# Mutating a nanobody against an eL8/eL30/eS12/Gadd45 domain protein

The target was the ribosomal protein eL8/eL30/eS12/Gadd45 domain-containing protein from Thermoactinomycetaceae.

Target sequence: MDKLYQLLGLAMRAGKVVTGEETVLQAIRGGRAHLVLISRDASPNAVKKMTDKCAYYRVPLVQAGTRVELGKAVGKESRVVLAVTDPGFSRTMRKLVQVTDGGDHIGESSRLRIRKTDEHDQQRGFDHPEAHGDQCQQSHERNG

Starting nanobody, numbered sequentially rather than by an antibody scheme: EVQLVESGGGLVQAGGSLRLSCVASGIIPSDAILAWYRQPPGNERDWVATILGGSTFYADSVKGRFTVSRDNAKNTLYLQMNSLEPEDTATYYCWDFLRDIWGQGTLVTVSS

The two are predicted to dock like this:
């Protein structure tokens, strides 16, 4: 996690991070957001709002740190949500999150989540014999 | 394993130019993040420029005057410094961010 925060600070100095919910939403809608980070202590409503918007606009979303940690990384006291507006920085940050935390992506990454919970369903219940819900969507620790 | 060695520092008059080099001892991946920092005498180390893939980024104090570039065939990072001012006097370091490897630094002195 220290490397992620250092890279956020570097990206912020390079002008490639925007902060604040409304500014992040504008970056998502405008196609400028390449990665959104939301703190682990964000309210459920904030998480749901960002998850829905990131899913609709196909922007990756990850959950990392507390609001104090994210804020400090970008020179602020506290920030619940950030957007990274450069694809190179975004790609490296996603690798750092995957390697360090084993995929601590949003509790529900959009559909990025692969529906693992739902995995459940399927069959669960009604299923088509096929691999629908299954071949893919699958699982995440963030469902806790 | 990678080691970084900077060179090209020296004494230059205000308004002049220098090119710094940072040679890596091994292959650096195309997605590496390489940066230049500088430490003015008596001050903390400050960020100057970063290259990531084909994209470059600069501190406001050097935009338009400094250019960072990379020669993959030579495993070398460059910093072209133009229109130098006395406030650019510092030891310049190159840094591989992901591996946390710093070079030894090269001193640039800009005189009036």
């Amino acid at each position: 996690m220290d490397k992620l925060y250092q890279l956020l600070g570097l990206a912020m100095r390079a002008g490639k991070v925007v902060t604040g919910e409304e500014t992040v939403l504008q970056a998502i809608r405008g196609g400028r957001a390449h990665l959104v980070l939301i703190s682990r202590d964000a309210s459920p409503n904030a998480v749901k709002k960002m998850t829905d918007k990131c899913a609709y606009y196909r922007v990756p979303l990850v959950q990392a740190g507390t609001r104090v940690e994210l804020g400090k990384a970008v020179g602020k006291e506290s920030r619940v949500v950030l957007a990274v507006t450069d694809p190179g920085f975004s790609r490296t940050m996603r690798k750092l999150v995957q390697v360090t935390d084993g995929g601590d992506h949003i509790g529900e990454s959009s559909r990025l989540r692969i529906r693992k919970t739902d995995e459940h369903d399927q069959q669960r219940g009604f299923d088509h014999p096929e691999a629908h819900g299954d071949q893919c969507q699958q699982s995440h620790e963030r469902n806790g | 394993e990678v080691q970084l060695v900077e060179s090209g520092g020296g004494l230059v008059q205000a308004g002049g130019s220098l090119r710094l080099s940072c040679v890596a001892s091994g292959i650096i991946p195309s997605d590496a993040i390489l940066a230049w920092y500088r430490q003015p005498p008596g001050n903390e180390r400050d960020w100057v420029a970063t290259i990531l893939g084909g994209s470059t980024f600069y501190a406001d104090s050097v935009k338009g005057r400094f250019t960072v570039s990379r020669d993959n065939a030579k495993n070398t990072l460059y910093l072209q410094m133009n229109s130098l001012e006395p406030e650019d006097t510092a030891t310049y370091y190159c840094w591989d961010f992901l591996r946390d490897i710093w070079g030894q630094g090269t001193l640039v002195t800009v005189s009036s």

Nothing here was measured: all structures and outcomes are computed predictions.

1. I33V+S55T+D100L scored far below the starting design. Originally, the nanobody's Ile33 (CDR1) lay against target Leu7 and Thr92, Ser55 (CDR2) grazed target Asp86, and Asp100 (CDR3) formed a salt bridge with target Lys3. The variant could not be placed reliably on the target. Losing the charge pair may have mattered, but the three effects could not be separated.

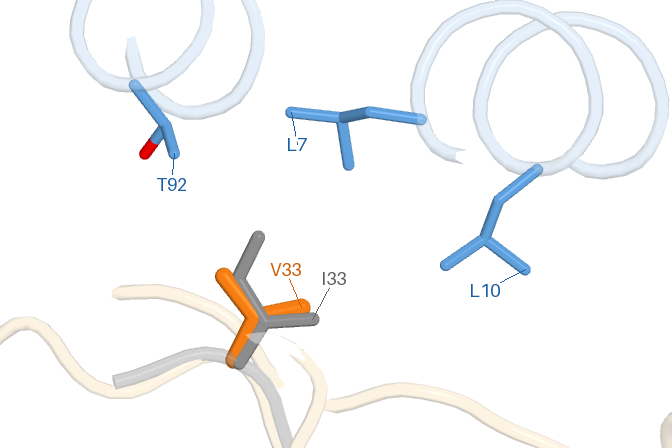
I33V overlaid on the earlier pose, with the old side chain gray, the new one orange and target Leu7, Leu10 and Thr92 blue. The close-ups each come from a single predicted structure, whose polar contacts are dashed; the discussion ignores those that don't recur across predictions.

2. F57Y was predicted to improve binding over the starting design. In CDR2, Phe57 had rested against target Ala14, Lys16, Asp86 and Phe89. Tyrosine kept the last two contacts and added a hydrogen bond to Asp86, a good partner for its hydroxyl. That bond probably outweighed the lost packing, which included nanobody Leu98 against target Thr92. The mutation was carried forward.

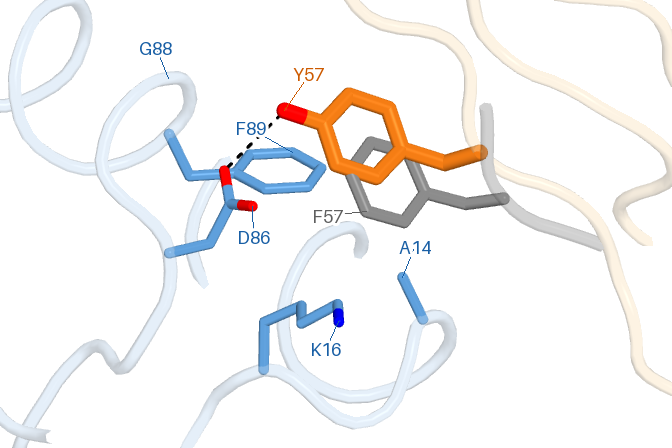
F57Y beside target Ala14, Lys16, Asp86, Gly88 and Phe89.

3. With L98Y+R99Y, the modelled interface improved. In CDR3, Leu98 had brushed target Lys3 and Leu96, and Tyr98 touched these and Thr92 just as lightly. Position 99 had no stable contact before or after, while nanobody Tyr57 regained its packing on target Lys16. These small differences did not clearly explain the gain. The best design so far now carried F57Y+L98Y+R99Y.

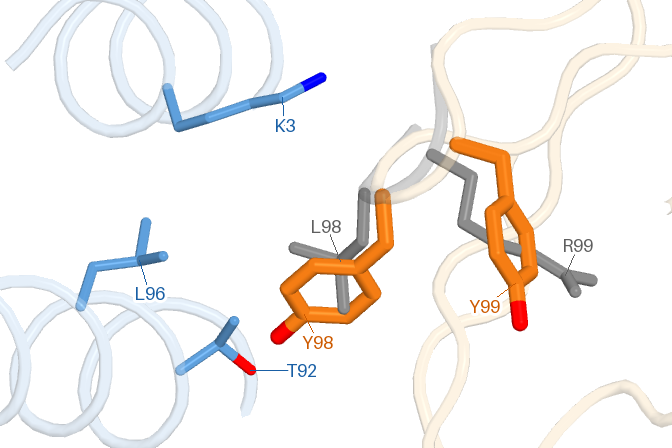
L98Y+R99Y with target Lys3, Thr92 and Leu96.

4. L52P+F97A scored below the best design so far and was not kept. In CDR2, Pro52 retained leucine's contacts with target Gly88 and Phe89. In CDR3, Phe97 had packed against target Lys3, Leu7 and Leu96 and made a backbone hydrogen bond to Lys3, whereas alanine reached only Leu7. The nanobody shifted, its Asp31 gaining a salt bridge to target Arg91 and its Ile33 and Tyr98 meeting target Phe89 and Leu96, respectively. These gains apparently fell short of the losses.

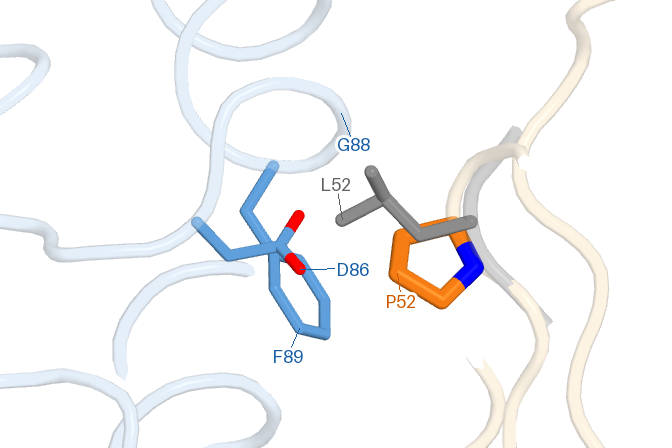
L52P near target Asp86, Gly88 and Phe89, with the old binder overlaid on the new pose.

5. The predicted effect of L52I+D100S was strongly negative. Ile52 still lay on target Gly88 and Phe89. Nanobody Asp100 only skimmed target Lys3 and Gln6 in the best design so far, and serine in its place made a hydrogen bond to Lys3. The binding position moved, but the contacts did not account for so large a drop.

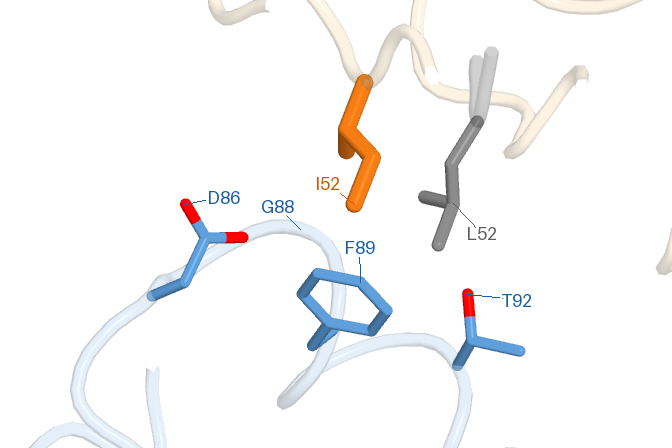
L52I alongside target Asp86, Gly88, Phe89 and Thr92.

6. Y57R+F97E was predicted to weaken binding greatly. In the best design so far, Tyr57 covered target Ala14, Lys16, Asp86 and Phe89, while Phe97 met target Lys3, Leu7 and Leu96. With both rings replaced, no dependable binding arrangement emerged. Charged groups are costly to shield from water and probably suited these partly nonpolar patches poorly, although neither mutation could be blamed alone.

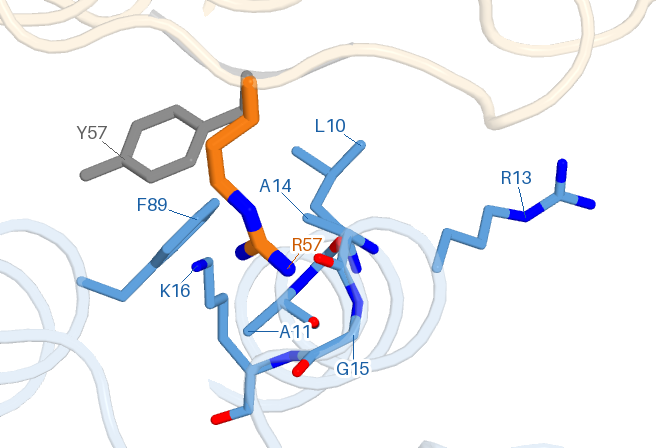
Y57R on the earlier pose, with target Leu10, Ala11, Arg13, Ala14, Gly15, Lys16 and Phe89.

7. D31S+Y57I scored far below the best design so far. Asp31, in CDR1, had formed a salt bridge with target Lys95, and Tyr57 a hydrogen bond with target Asp86. Serine lacks the charge, and isoleucine both the ring and the hydroxyl, so either could have contributed. The variant's placement was too uncertain to assign new contacts.

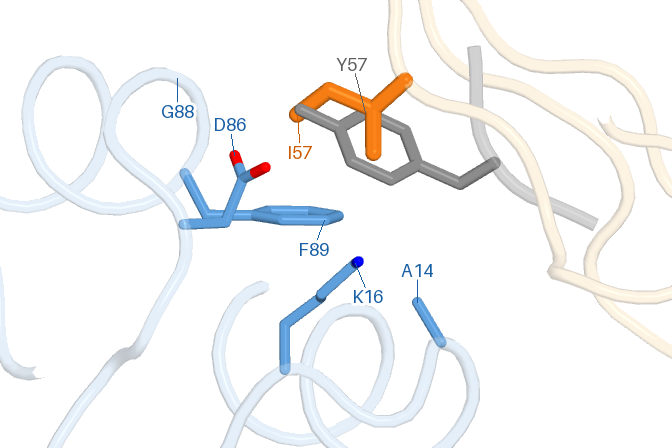
Y57I among target Ala14, Lys16, Asp86, Gly88 and Phe89.

8. F97T alone was predicted to impair binding severely, and it left no trustworthy model of the complex. Threonine is small, polar and branched close to the backbone. It probably could not replace the ring's packing against target Lys3, Leu7 and Leu96 while the rest of the nanobody stayed the same.

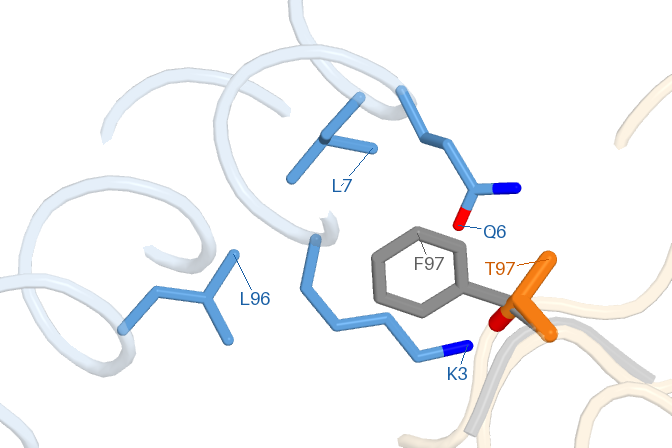
F97T superimposed on the earlier pose, near target Lys3, Gln6, Leu7 and Leu96.

9. With Y57H, the modelled interface deteriorated sharply. Histidine still packed against target Ala14, Lys16 and Phe89, but lost both the packing and the hydrogen bond with Asp86. The nanobody moved, bringing its Trp95 onto target Gln6 and its Asp100 into a salt bridge with target Lys3. The smaller ring apparently could not stand in for tyrosine's reach to the target's acidic group.

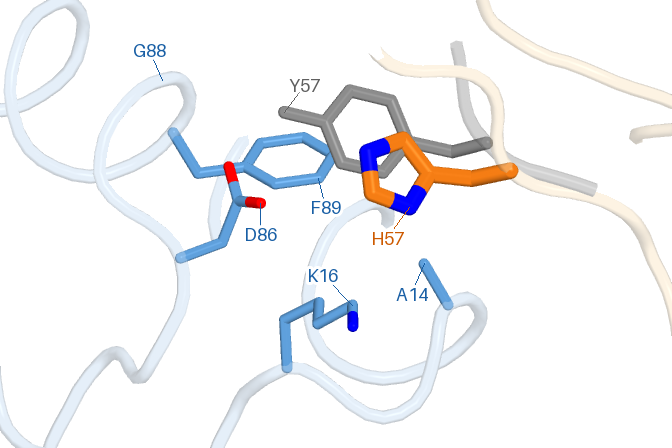
Y57H facing target Ala14, Lys16, Asp86, Gly88 and Phe89.

10. D100Q had a large negative predicted effect. Where aspartate had lightly touched target Lys3 and Gln6, glutamine formed a hydrogen bond to Gln6, but nanobody Phe97 lost its backbone hydrogen bond to Lys3. A negative charge near that lysine may have helped position CDR3 even without a steady salt bridge.

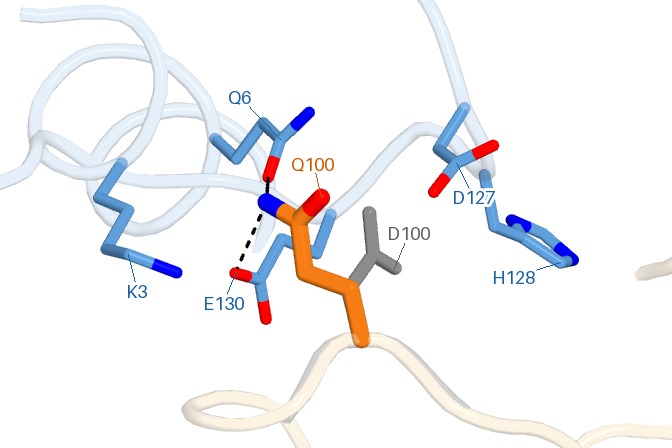
D100Q with target Lys3, Gln6, Asp127, His128 and Glu130, the old binder overlaid on the new pose.

11. D31E scored about level with the best design so far. Glutamate preserved the salt bridge to target Lys95, suggesting that the flexible lysine could accommodate an acid one carbon longer. Asp31 was retained.

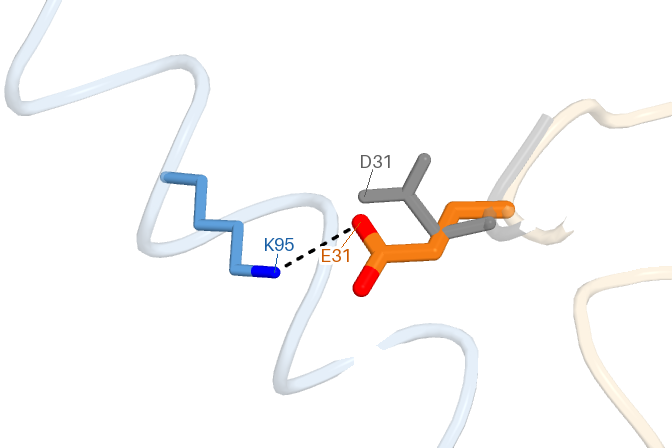
D31E next to target Lys95.

12. Y57W was predicted to weaken binding substantially, and the variant found no convincing position on the target. Tryptophan is aromatic, but bulkier than tyrosine and without its hydroxyl. It may have fitted poorly among target Ala14, Lys16 and Phe89 while giving up the hydrogen bond to Asp86.

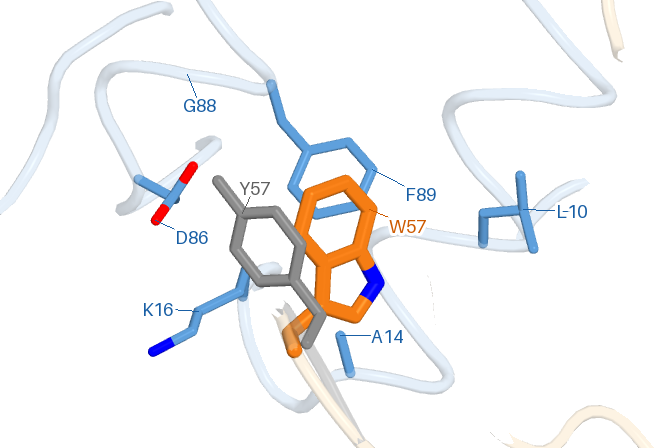
Y57W on the earlier pose, beside target Leu10, Ala14, Lys16, Asp86, Gly88 and Phe89.

13. F97K+D100S scored far below the best design so far, with no reliable bound structure. The pair removed a ring that had lain against target Leu7 and Leu96 and made CDR3 more positive near target Lys3. Lost packing and charge repulsion were both plausible causes.

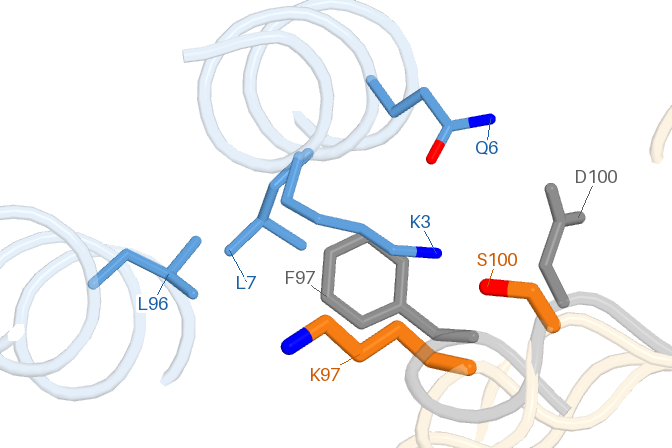
F97K+D100S on the earlier pose, with target Lys3, Gln6, Leu7 and Leu96.

14. L52V made the modelled interface deteriorate markedly. Valine met target Gly88 and Phe89 just as leucine had, so the contacts offered no explanation. Like the isoleucine in variant 5, valine branches at its first side-chain carbon, a shape that may have been awkward at this point in CDR2.

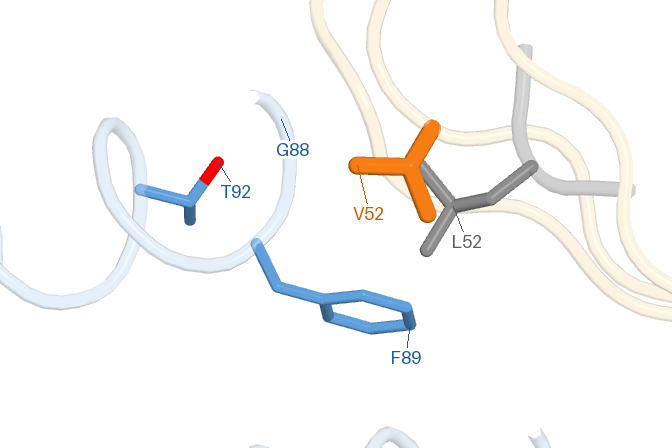
L52V near target Gly88, Phe89 and Thr92.

15. D31R was predicted to impair binding. The salt bridge to target Lys95 disappeared, arginine found no lasting partner, and nanobody Ile33 lost its contact with target Leu7. Together with the neutral result for glutamate, this pointed to a preference for negative charge at position 31.

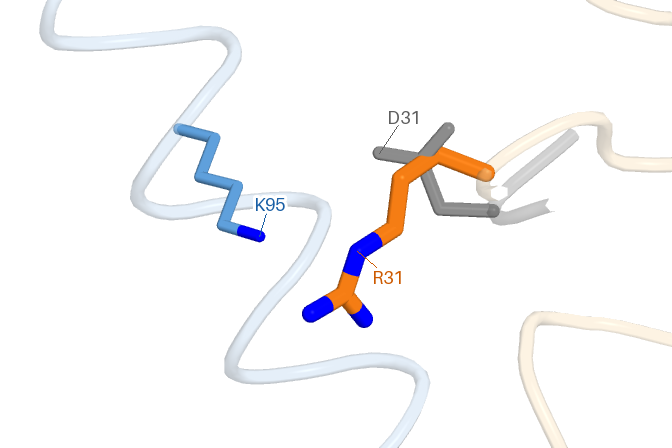
D31R with target Lys95.

16. For D31E+L52I+Y98L, the predicted effect was strongly negative. Glu31 did not hold the salt bridge to target Lys95, Ile52 kept target Phe89 but lost Gly88, and Leu98 grazed only target Lys3. D31E had been neutral alone, so the cost probably came from the other mutations or from the combination.

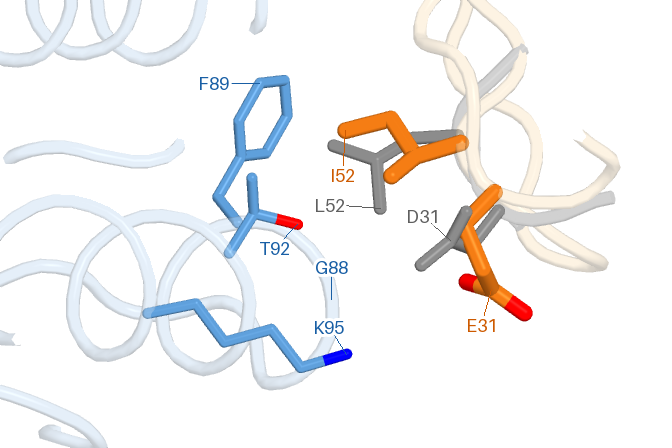
D31E+L52I beside target Gly88, Phe89, Thr92 and Lys95.

17. I33V+L52P+F97A was predicted to strengthen binding, and all three mutations were kept. Val33 retained target Leu7 and Thr92 and added Phe89, Pro52 stayed on target Gly88 and Phe89, and Ala97 kept only target Leu7. As the nanobody shifted, its Asp31 gained a salt bridge to target Arg91, while its Thr50 and Trp95 met target Phe89 and Gln6, respectively. Only I33V distinguished this from variant 4, so it turned a loss into a gain in this setting. The smaller side chain may have let the shifted nanobody settle more closely, a benefit not evident with its different partners in variant 1.

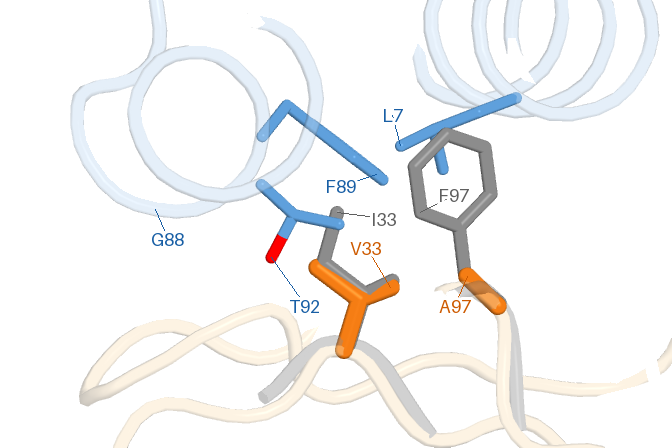
I33V+F97A with target Leu7, Gly88, Phe89 and Thr92, the old binder overlaid on the new pose.

The best design overall was variant 17, which carried I33V+L52P+F57Y+F97A+L98Y+R99Y. It scored far above the starting nanobody, and its interface was predicted with confidence.

Final sequence: EVQLVESGGGLVQAGGSLRLSCVASGIIPSDAVLAWYRQPPGNERDWVATIPGGSTYYADSVKGRFTVSRDNAKNTLYLQMNSLEPEDTATYYCWDAYYDIWGQGTLVTVSS

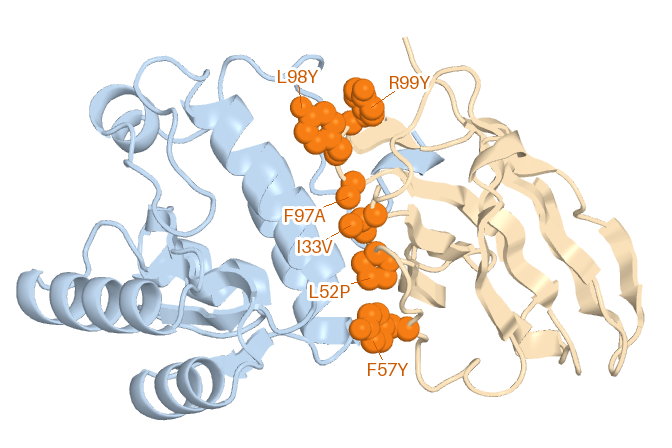
The final complex, with the target pale blue, the nanobody pale orange and the side chains that differ from the start as orange spheres.

Against this target, the predictions favored a binder that covered a largely nonpolar helical surface and paired with the charges around it. Nanobody Val33, Thr50, Pro52, Trp95 and Ala97 shared the patch around target Leu7, Leu10, Gly88, Phe89 and Thr92, and framework Trp47 lay on target Leu10, Arg13 and Ala14. Nanobody Tyr98 packed on target Lys95 and Leu96 and made a backbone hydrogen bond to Lys3. The clearest preference was tyrosine at position 57, combining ring packing with a hydrogen bond to target Asp86. The binder's acidic residues faced the target's basic ones: Asp31 paired with Arg91 and Lys95, Asp46 paired with Arg13, and Asp100 rested against Lys3.

The predictions argued against replacing Tyr57, reversing the charge at 31, removing the acid at 100, and using valine or isoleucine at 52. Every variant with a polar or charged residue at 97 also fared poorly. Compact Pro52 and Ala97 were favored only alongside Val33, so these three positions are best treated as a set.